Q: The target is an NAD-dependent epimerase/dehydratase family protein from an unclassified Vibrio, possibly just one domain.

Target sequence: MKKVLVLGASGYVGSQLLPLLLEQGYQVTAAARHIDYLKARTEPHENLSLEYLDLADQVATQALVPDFDLIFFLVHGCSGIVN

Starting binder: NPLTPEQERRLFRNFEDLAGLFKFLAKASGLDLEISLRREGGRYRVVARIKYRPEKVTPFEVELYRRVLQSSLENFFAEVEAVIEVEPEAVPSQ

Computed backbone of the complex, before any changes:
Amino acid sequence: MKKVLVLGASGYVGSQLLPLLLEQGYQVTAAARHIDYLKARTEPHENLSLEYLDLADQVATQALVPDFDLIFFLVHGCSGIVN
Amino acid sequence: NPLTPEQERRLFRNFEDLAGLFKFLAKASGLDLEISLRREGGRYRVVARIKYRPEKVTPFEVELYRRVLQSSLENFFAEVEAVIEVEPEAVPSQ
């Protein structure tokens, strides 16, 4: 069974992607910087785990990546021209 | 509306940082990602190509990956259209 990592999972795209992956039978880890927000918006599921990750921490990100078969990178921002 | 020169420099700088991370994460998922940002008059377009190994990644998974990547790029860069192609990669014989 494939293990899937979803980075930046707390936004709208994450809320659509997580149920889809779980329905397909994947083992899913959802990682976000705002972990309390993610926990508040996420239904528990036996195949879902939630973890804190700050993507700016390249060492932590690189250390987590090898455990997974697929990694989805969800970037949530208001504008690419603003900071 | 066209970007100012400073806004454009910031866009390309931010894109370069993200492109490196996207390529690293794609590689870890068994995908080869080519990605670039092009200026086309007053508009900006991300052009990307995803090669995948069918023995590792199913057509469903790569299409989902493409859609998520397109959404992520367009959500992060409000002034950018993303065009992302996928293709299977031949399996090495060795």

A: All structures and binding outcomes here are computed, not measured.

Q: The first mutant has tryptophan in place of binder Leu25, in helix 1, and glutamate in place of Phe60, in helix 2. Leu25 touches target Leu7 and Phe73; Phe60 touches target Gln24. Is this an upgrade?

A: No, a predicted downgrade. Trp25 additionally reaches target Thr61, Val65 and Ile71, but Glu60 finds no steady partner. Added bulk or the lost ring could be responsible.

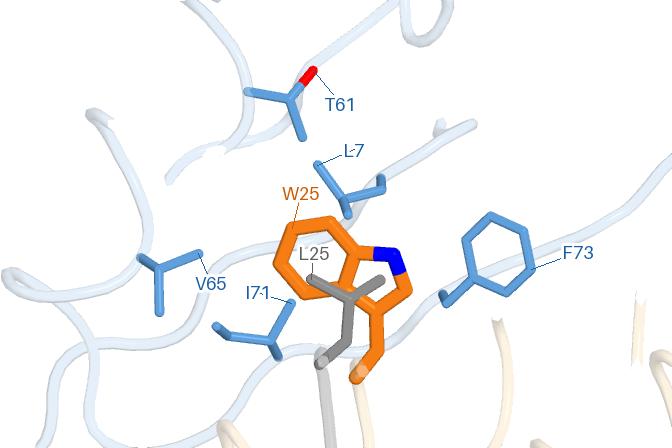
Tryptophan replacing Leu25 near target Leu7, Val65 and Phe73, with old side chains gray, new ones orange and target residues blue. Only one of the repeated predictions is pictured each time, with dashes for its possible hydrogen bonds; only those that persist from model to model count as bonds in the text.

Q: In helix 2, binder Leu64 meets target Leu17, Leu20 and Phe72, and Tyr65 meets that same phenylalanine. With tryptophan in place of Leu64 and phenylalanine in place of Tyr65, how does binding compare?

A: It is predicted to be worse. Both keep their partners, though neighboring contacts shift. The contacts offer no clear explanation.

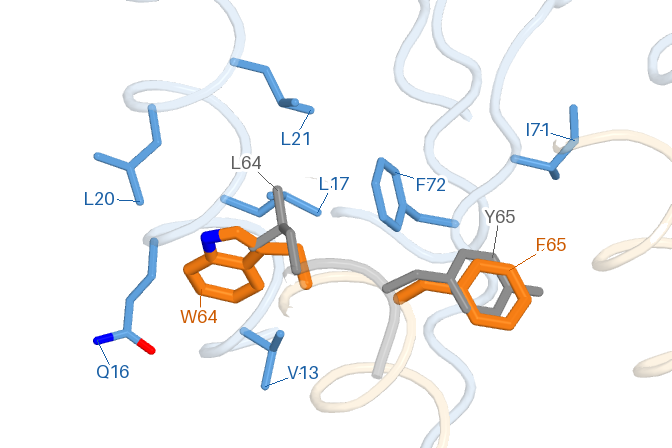
Trp64 and Phe65 beside target Leu17, Leu20 and Phe72.

Q: Binder Ser29, in helix 1, touches target Leu70 and hydrogen-bonds to Ile71's backbone. Glu61, in helix 2, touches target Leu70, salt-bridges Lys2 and hydrogen-bonds to Tyr26. How do tryptophan in place of Ser29 and tyrosine in place of Glu61 change affinity?

A: They probably lower it sharply. No reliable complex emerges, perhaps because large rings crowd these polar sites.

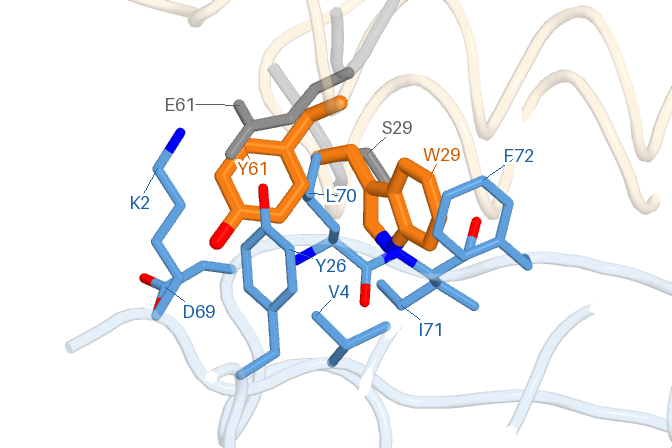
Trp29 and Tyr61, overlaid on the earlier pose, near target Lys2, Tyr26 and Ile71.

Q: Binder Val68, like Leu64, lies against target Leu17 and Phe72, and it also meets Leu74. True or false: glutamine in place of Leu64 with isoleucine in place of Val68 weakens binding.

A: False; predicted binding barely shifts, and the running best stays. Gln64 keeps target Leu17 and Phe72, while Ile68 keeps only Leu74. New contacts elsewhere may compensate.

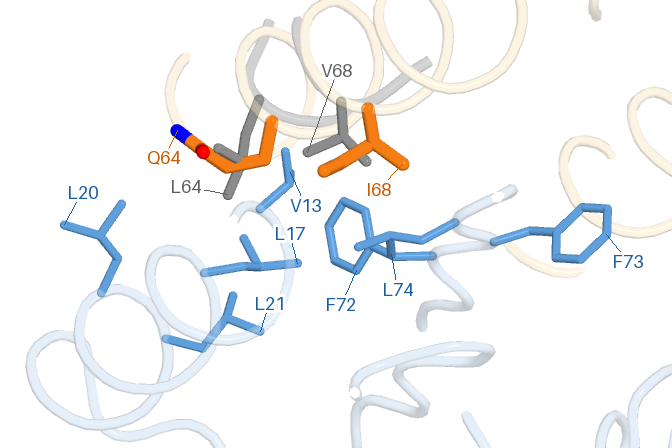
Gln64 and Ile68 near target Leu17, Phe72 and Leu74.

Q: How would binding shift with phenylalanine in place of both binder Glu61, partner of target Lys2 and Tyr26, and Leu64, partner of target Leu17?

A: It would likely weaken greatly, with no dependable pose. Phenylalanine cannot make glutamate's polar bonds, and two rings may overfill the site.

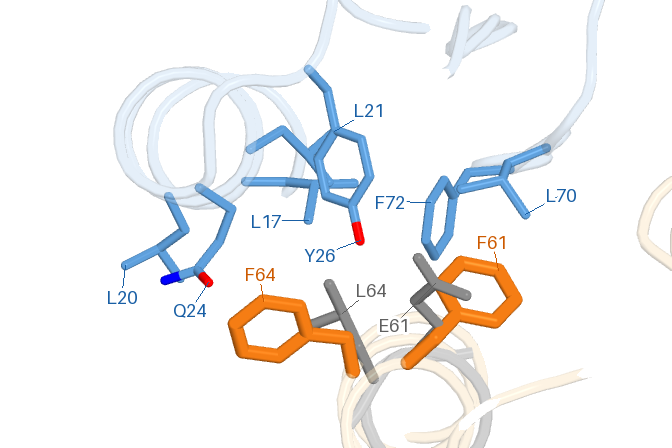
Phe61 and Phe64 near target Leu17, Tyr26 and Phe72.

Q: Is methionine in place of binder Phe22, which meets target Phe73 from helix 1, an upgrade alongside glutamine in place of salt-bridging Glu61?

A: No, more of a predicted sidegrade, and it is not kept. Met22 still touches target Phe73. Gln61 loses the salt bridge but retains the hydrogen bond to target Tyr26, suggesting that the charge is dispensable here.

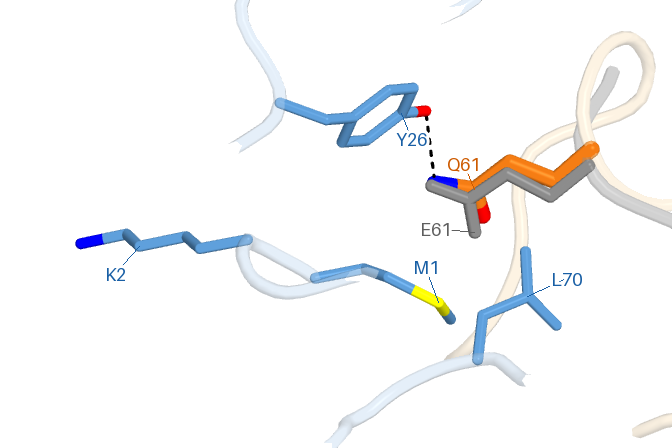
Gln61 replacing glutamate near target Met1, Lys2, Tyr26 and Leu70.

Q: Binder Phe24, in helix 1, touches target Gln62 and Val65. Ser72, in helix 2, hydrogen-bonds to the backbone of target Phe73 and Val75. With tyrosine in place of Phe24 and asparagine in place of Ser72, how does binding compare?

A: It is predicted to be better, making this the running best. Tyr24 keeps only target Val65, and Asn72 preserves both backbone partners. The amide may suit that exposed backbone, but neither substitution is tested alone.

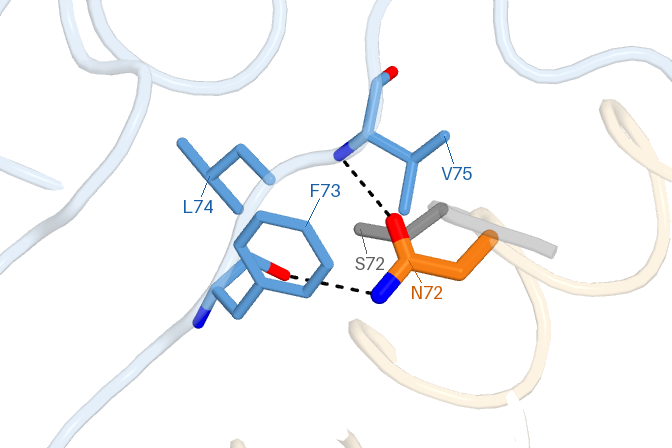
Asn72 replacing serine beside target Phe73, Leu74 and Val75.

Q: Binder Leu21, in helix 1, rests on target Phe73; loop residue Lys56 hydrogen-bonds through its backbone to target Lys2. How do phenylalanine in place of Leu21 and glutamate in place of Lys56 change affinity?

A: They probably lower it. Both contacts survive, but several with target Gly80 and Ile81 disappear. Why that distant loop responds is unclear.

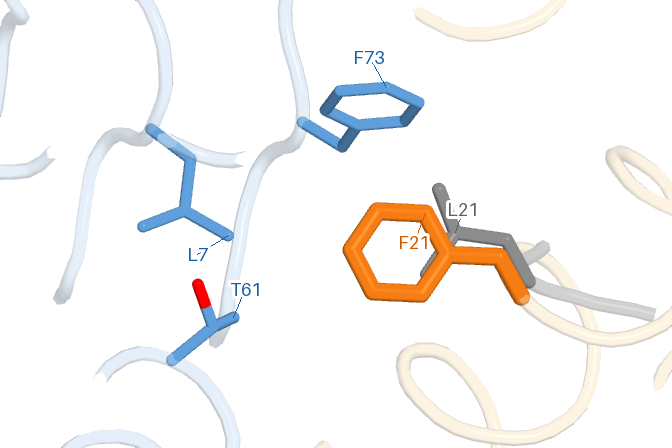
Phe21 replacing leucine near target Leu7, Thr61 and Phe73.

Q: Binder Glu79, in a loop, only grazes target Ser79, Ile81 and Val82. True or false: proline in place of Glu79, with glutamine in place of salt-bridging Glu61, weakens binding.

A: True, it is predicted to be much weaker, with no trustworthy pose. Gln61 is tolerated in an earlier mutant, so suspicion falls on proline restricting the loop, though the backgrounds differ.

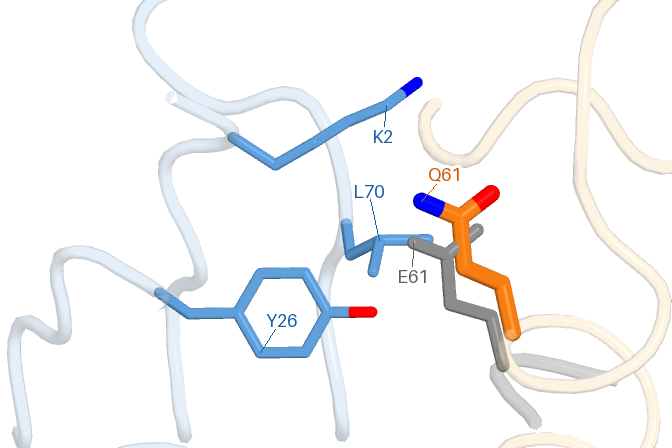
Gln61 replacing glutamate near target Lys2, Tyr26 and Leu70.

Q: Binder Phe76, in helix 2, touches target Gly80 and shares a backbone hydrogen bond with it. How would binding shift with valine in place of Phe76 and aspartate in place of the loosely engaged Glu79?

A: It would probably strengthen, and this becomes the running best. Val76 meets target Val75, Cys78 and Ile81, its backbone bond moving to Ile81. Asp79 hydrogen-bonds to the backbone of target Ile81 and Val82. The shorter side chains may together let the target's terminal loop settle against the binder.

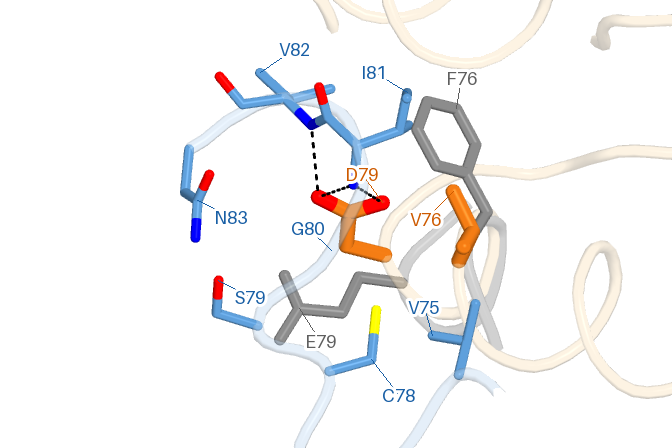
Val76 and Asp79 along the target stretch from Val75 to Asn83.

Q: Is phenylalanine in place of binder Tyr24, which touches target Val65, an upgrade alongside arginine in place of Asp79, which holds the target's terminal loop?

A: No, a large predicted downgrade. Phe24 keeps its partner, but Arg79 has none that lasts, and binder Leu3, Gln7 and Arg10 lose target Val82. Losing aspartate's hydrogen bonds is the likelier cause.

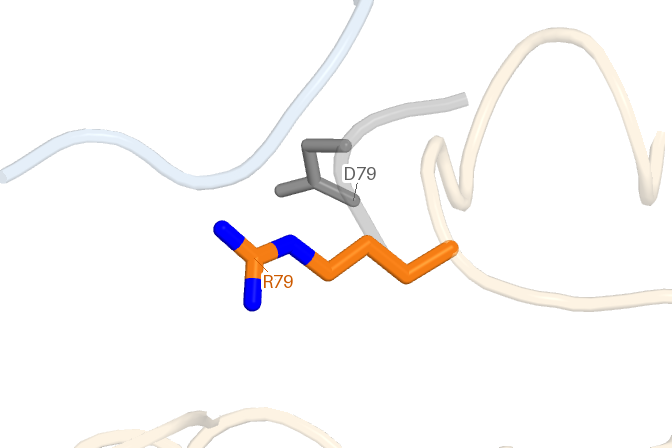
Arg79 replacing aspartate, with the old binder overlaid on the new pose and no target residue near enough to draw.

Q: Binder Pro59, in helix 2, has no stable partner, while Val76 meets target Val75, Cys78 and Ile81. With glutamate in place of Pro59 and phenylalanine in place of Val76, how does binding compare?

A: It is predicted to be far worse. Glu59 makes no steady contact either. Phe76 loses target Cys78 and Ile81, and its backbone bond returns to Gly80, suggesting that the ring displaces the loop.

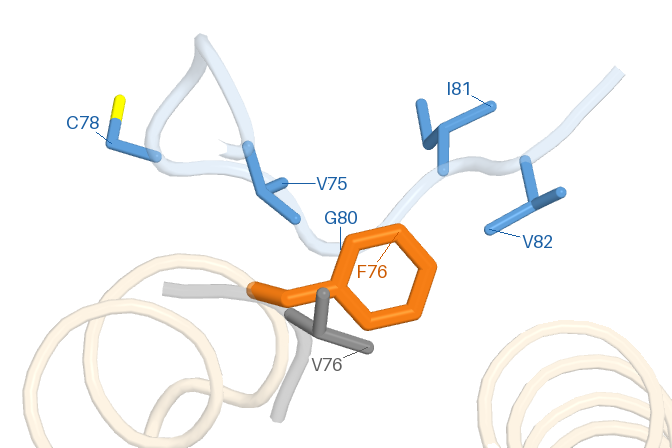
Phe76 replacing valine near target Val75, Gly80 and Val82.

Q: Binder Leu18, in helix 1, just brushes target Ile81; Glu61 holds target Lys2, Tyr26 and Leu70. How do tryptophan in place of Leu18 and serine in place of Glu61 change affinity?

A: They probably lower it. Trp18 gains target Val75 and Ser79, but Ser61 keeps only the Tyr26 hydrogen bond. Serine may be too short to fill the site.

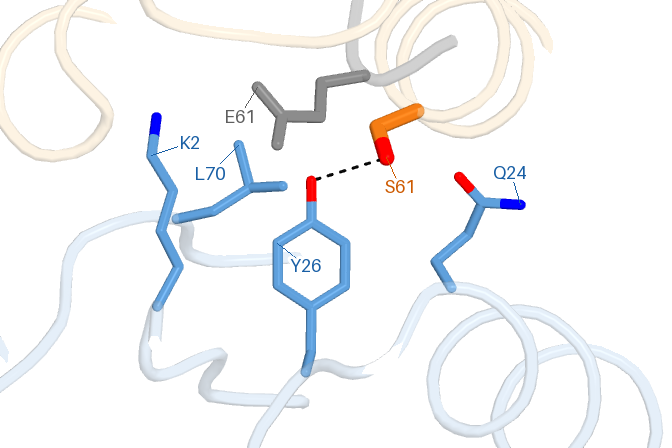
Ser61 replacing glutamate near target Lys2, Tyr26 and Leu70.

Q: True or false: methionine in place of binder Leu18, which skims target Ile81, with isoleucine in place of Tyr65, which rests on target Phe72, weakens binding.

A: True, and the predicted loss is large. Met18 grazes target Val75 and Ile65 keeps Phe72, yet helix 1 loses hydrogen bonds to the target's terminal loop. The local contacts do not explain this.

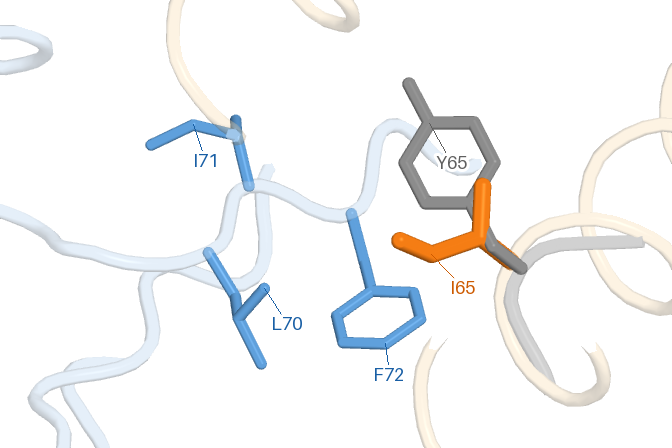
Ile65 replacing tyrosine beside target Leu70, Ile71 and Phe72.

Q: Binder Phe22 touches target Phe73, and Leu64 touches target Leu17 and Phe72. How would binding shift with threonine in place of Phe22 and histidine in place of Leu64?

A: It would likely weaken greatly; no convincing pose forms. Threonine may cover too little nonpolar surface, and histidine's rigid ring may fit poorly where flexible glutamine is tolerated.

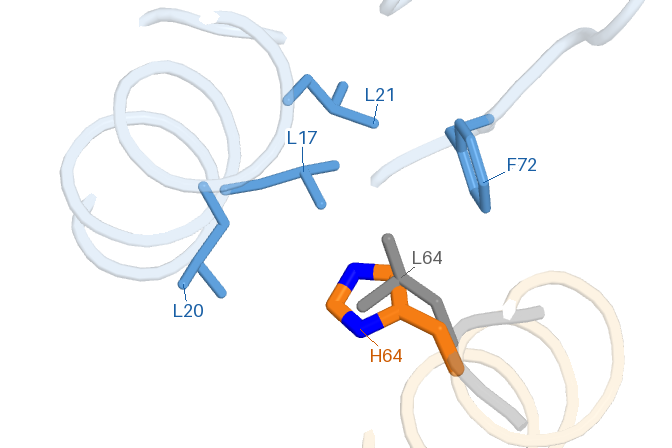
His64, overlaid on the earlier pose, near target Leu17, Leu20 and Phe72.

Q: Binder Phe60 touches target Gln24 and Tyr26, and Val76 nestles against the target's terminal loop. Is leucine in place of Phe60, with arginine in place of Val76, an upgrade?

A: No, a steep predicted downgrade. Leu60 keeps only target Gln24, and Arg76 only Val75. A long, charged side chain probably disrupts the loop's fit.

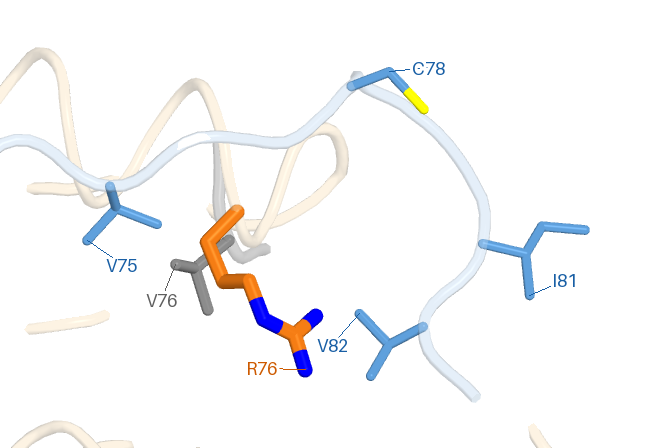
Arg76 replacing valine near target Val75, Cys78, Ile81 and Val82.

Q: Which design is best overall?

A: The one carrying Tyr24, Asn72, Val76 and Asp79, predicted to bind far better than the start, with a confidently modelled interface.

Its sequence: NPLTPEQERRLFRNFEDLAGLFKYLAKASGLDLEISLRREGGRYRVVARIKYRPEKVTPFEVELYRRVLQSNLENVFADVEAVIEVEPEAVPSQ

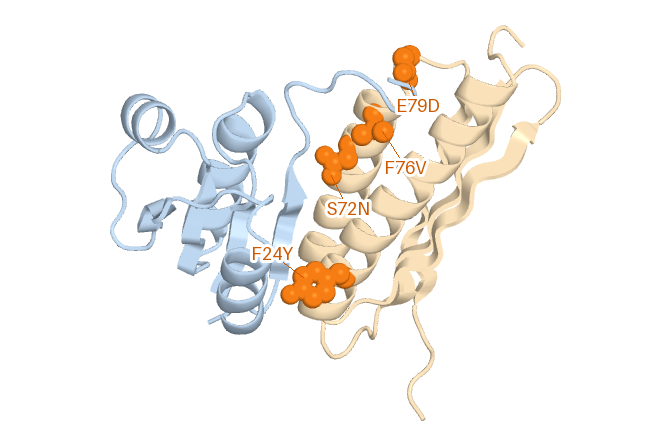
The final complex, with the target pale blue, the binder pale orange and substituted side chains as orange spheres.

Q: What does this target want from a binder?

A: The predictions favor nonpolar cover for its strands: binder Leu21, Phe22 and Leu25 against target Phe73, and binder Leu64, Tyr65 and Val68 against target Phe72. Binder Tyr24 and Phe60 supply flanking rings. Polar Ser29 and Asn72 bond to the target's backbone, and position 61 favors glutamate, sometimes tolerating glutamine, beside target Tyr26. Compact Val76 and Asp79 hold the target's terminal loop, helped by Arg10 and Asn14.

The predictions disfavor mutants with rings at binder positions 61 or 64, bulk at 25, 29 or 76, and arginine or proline at 79. Because substitutions come in pairs, each single-position preference remains an inference.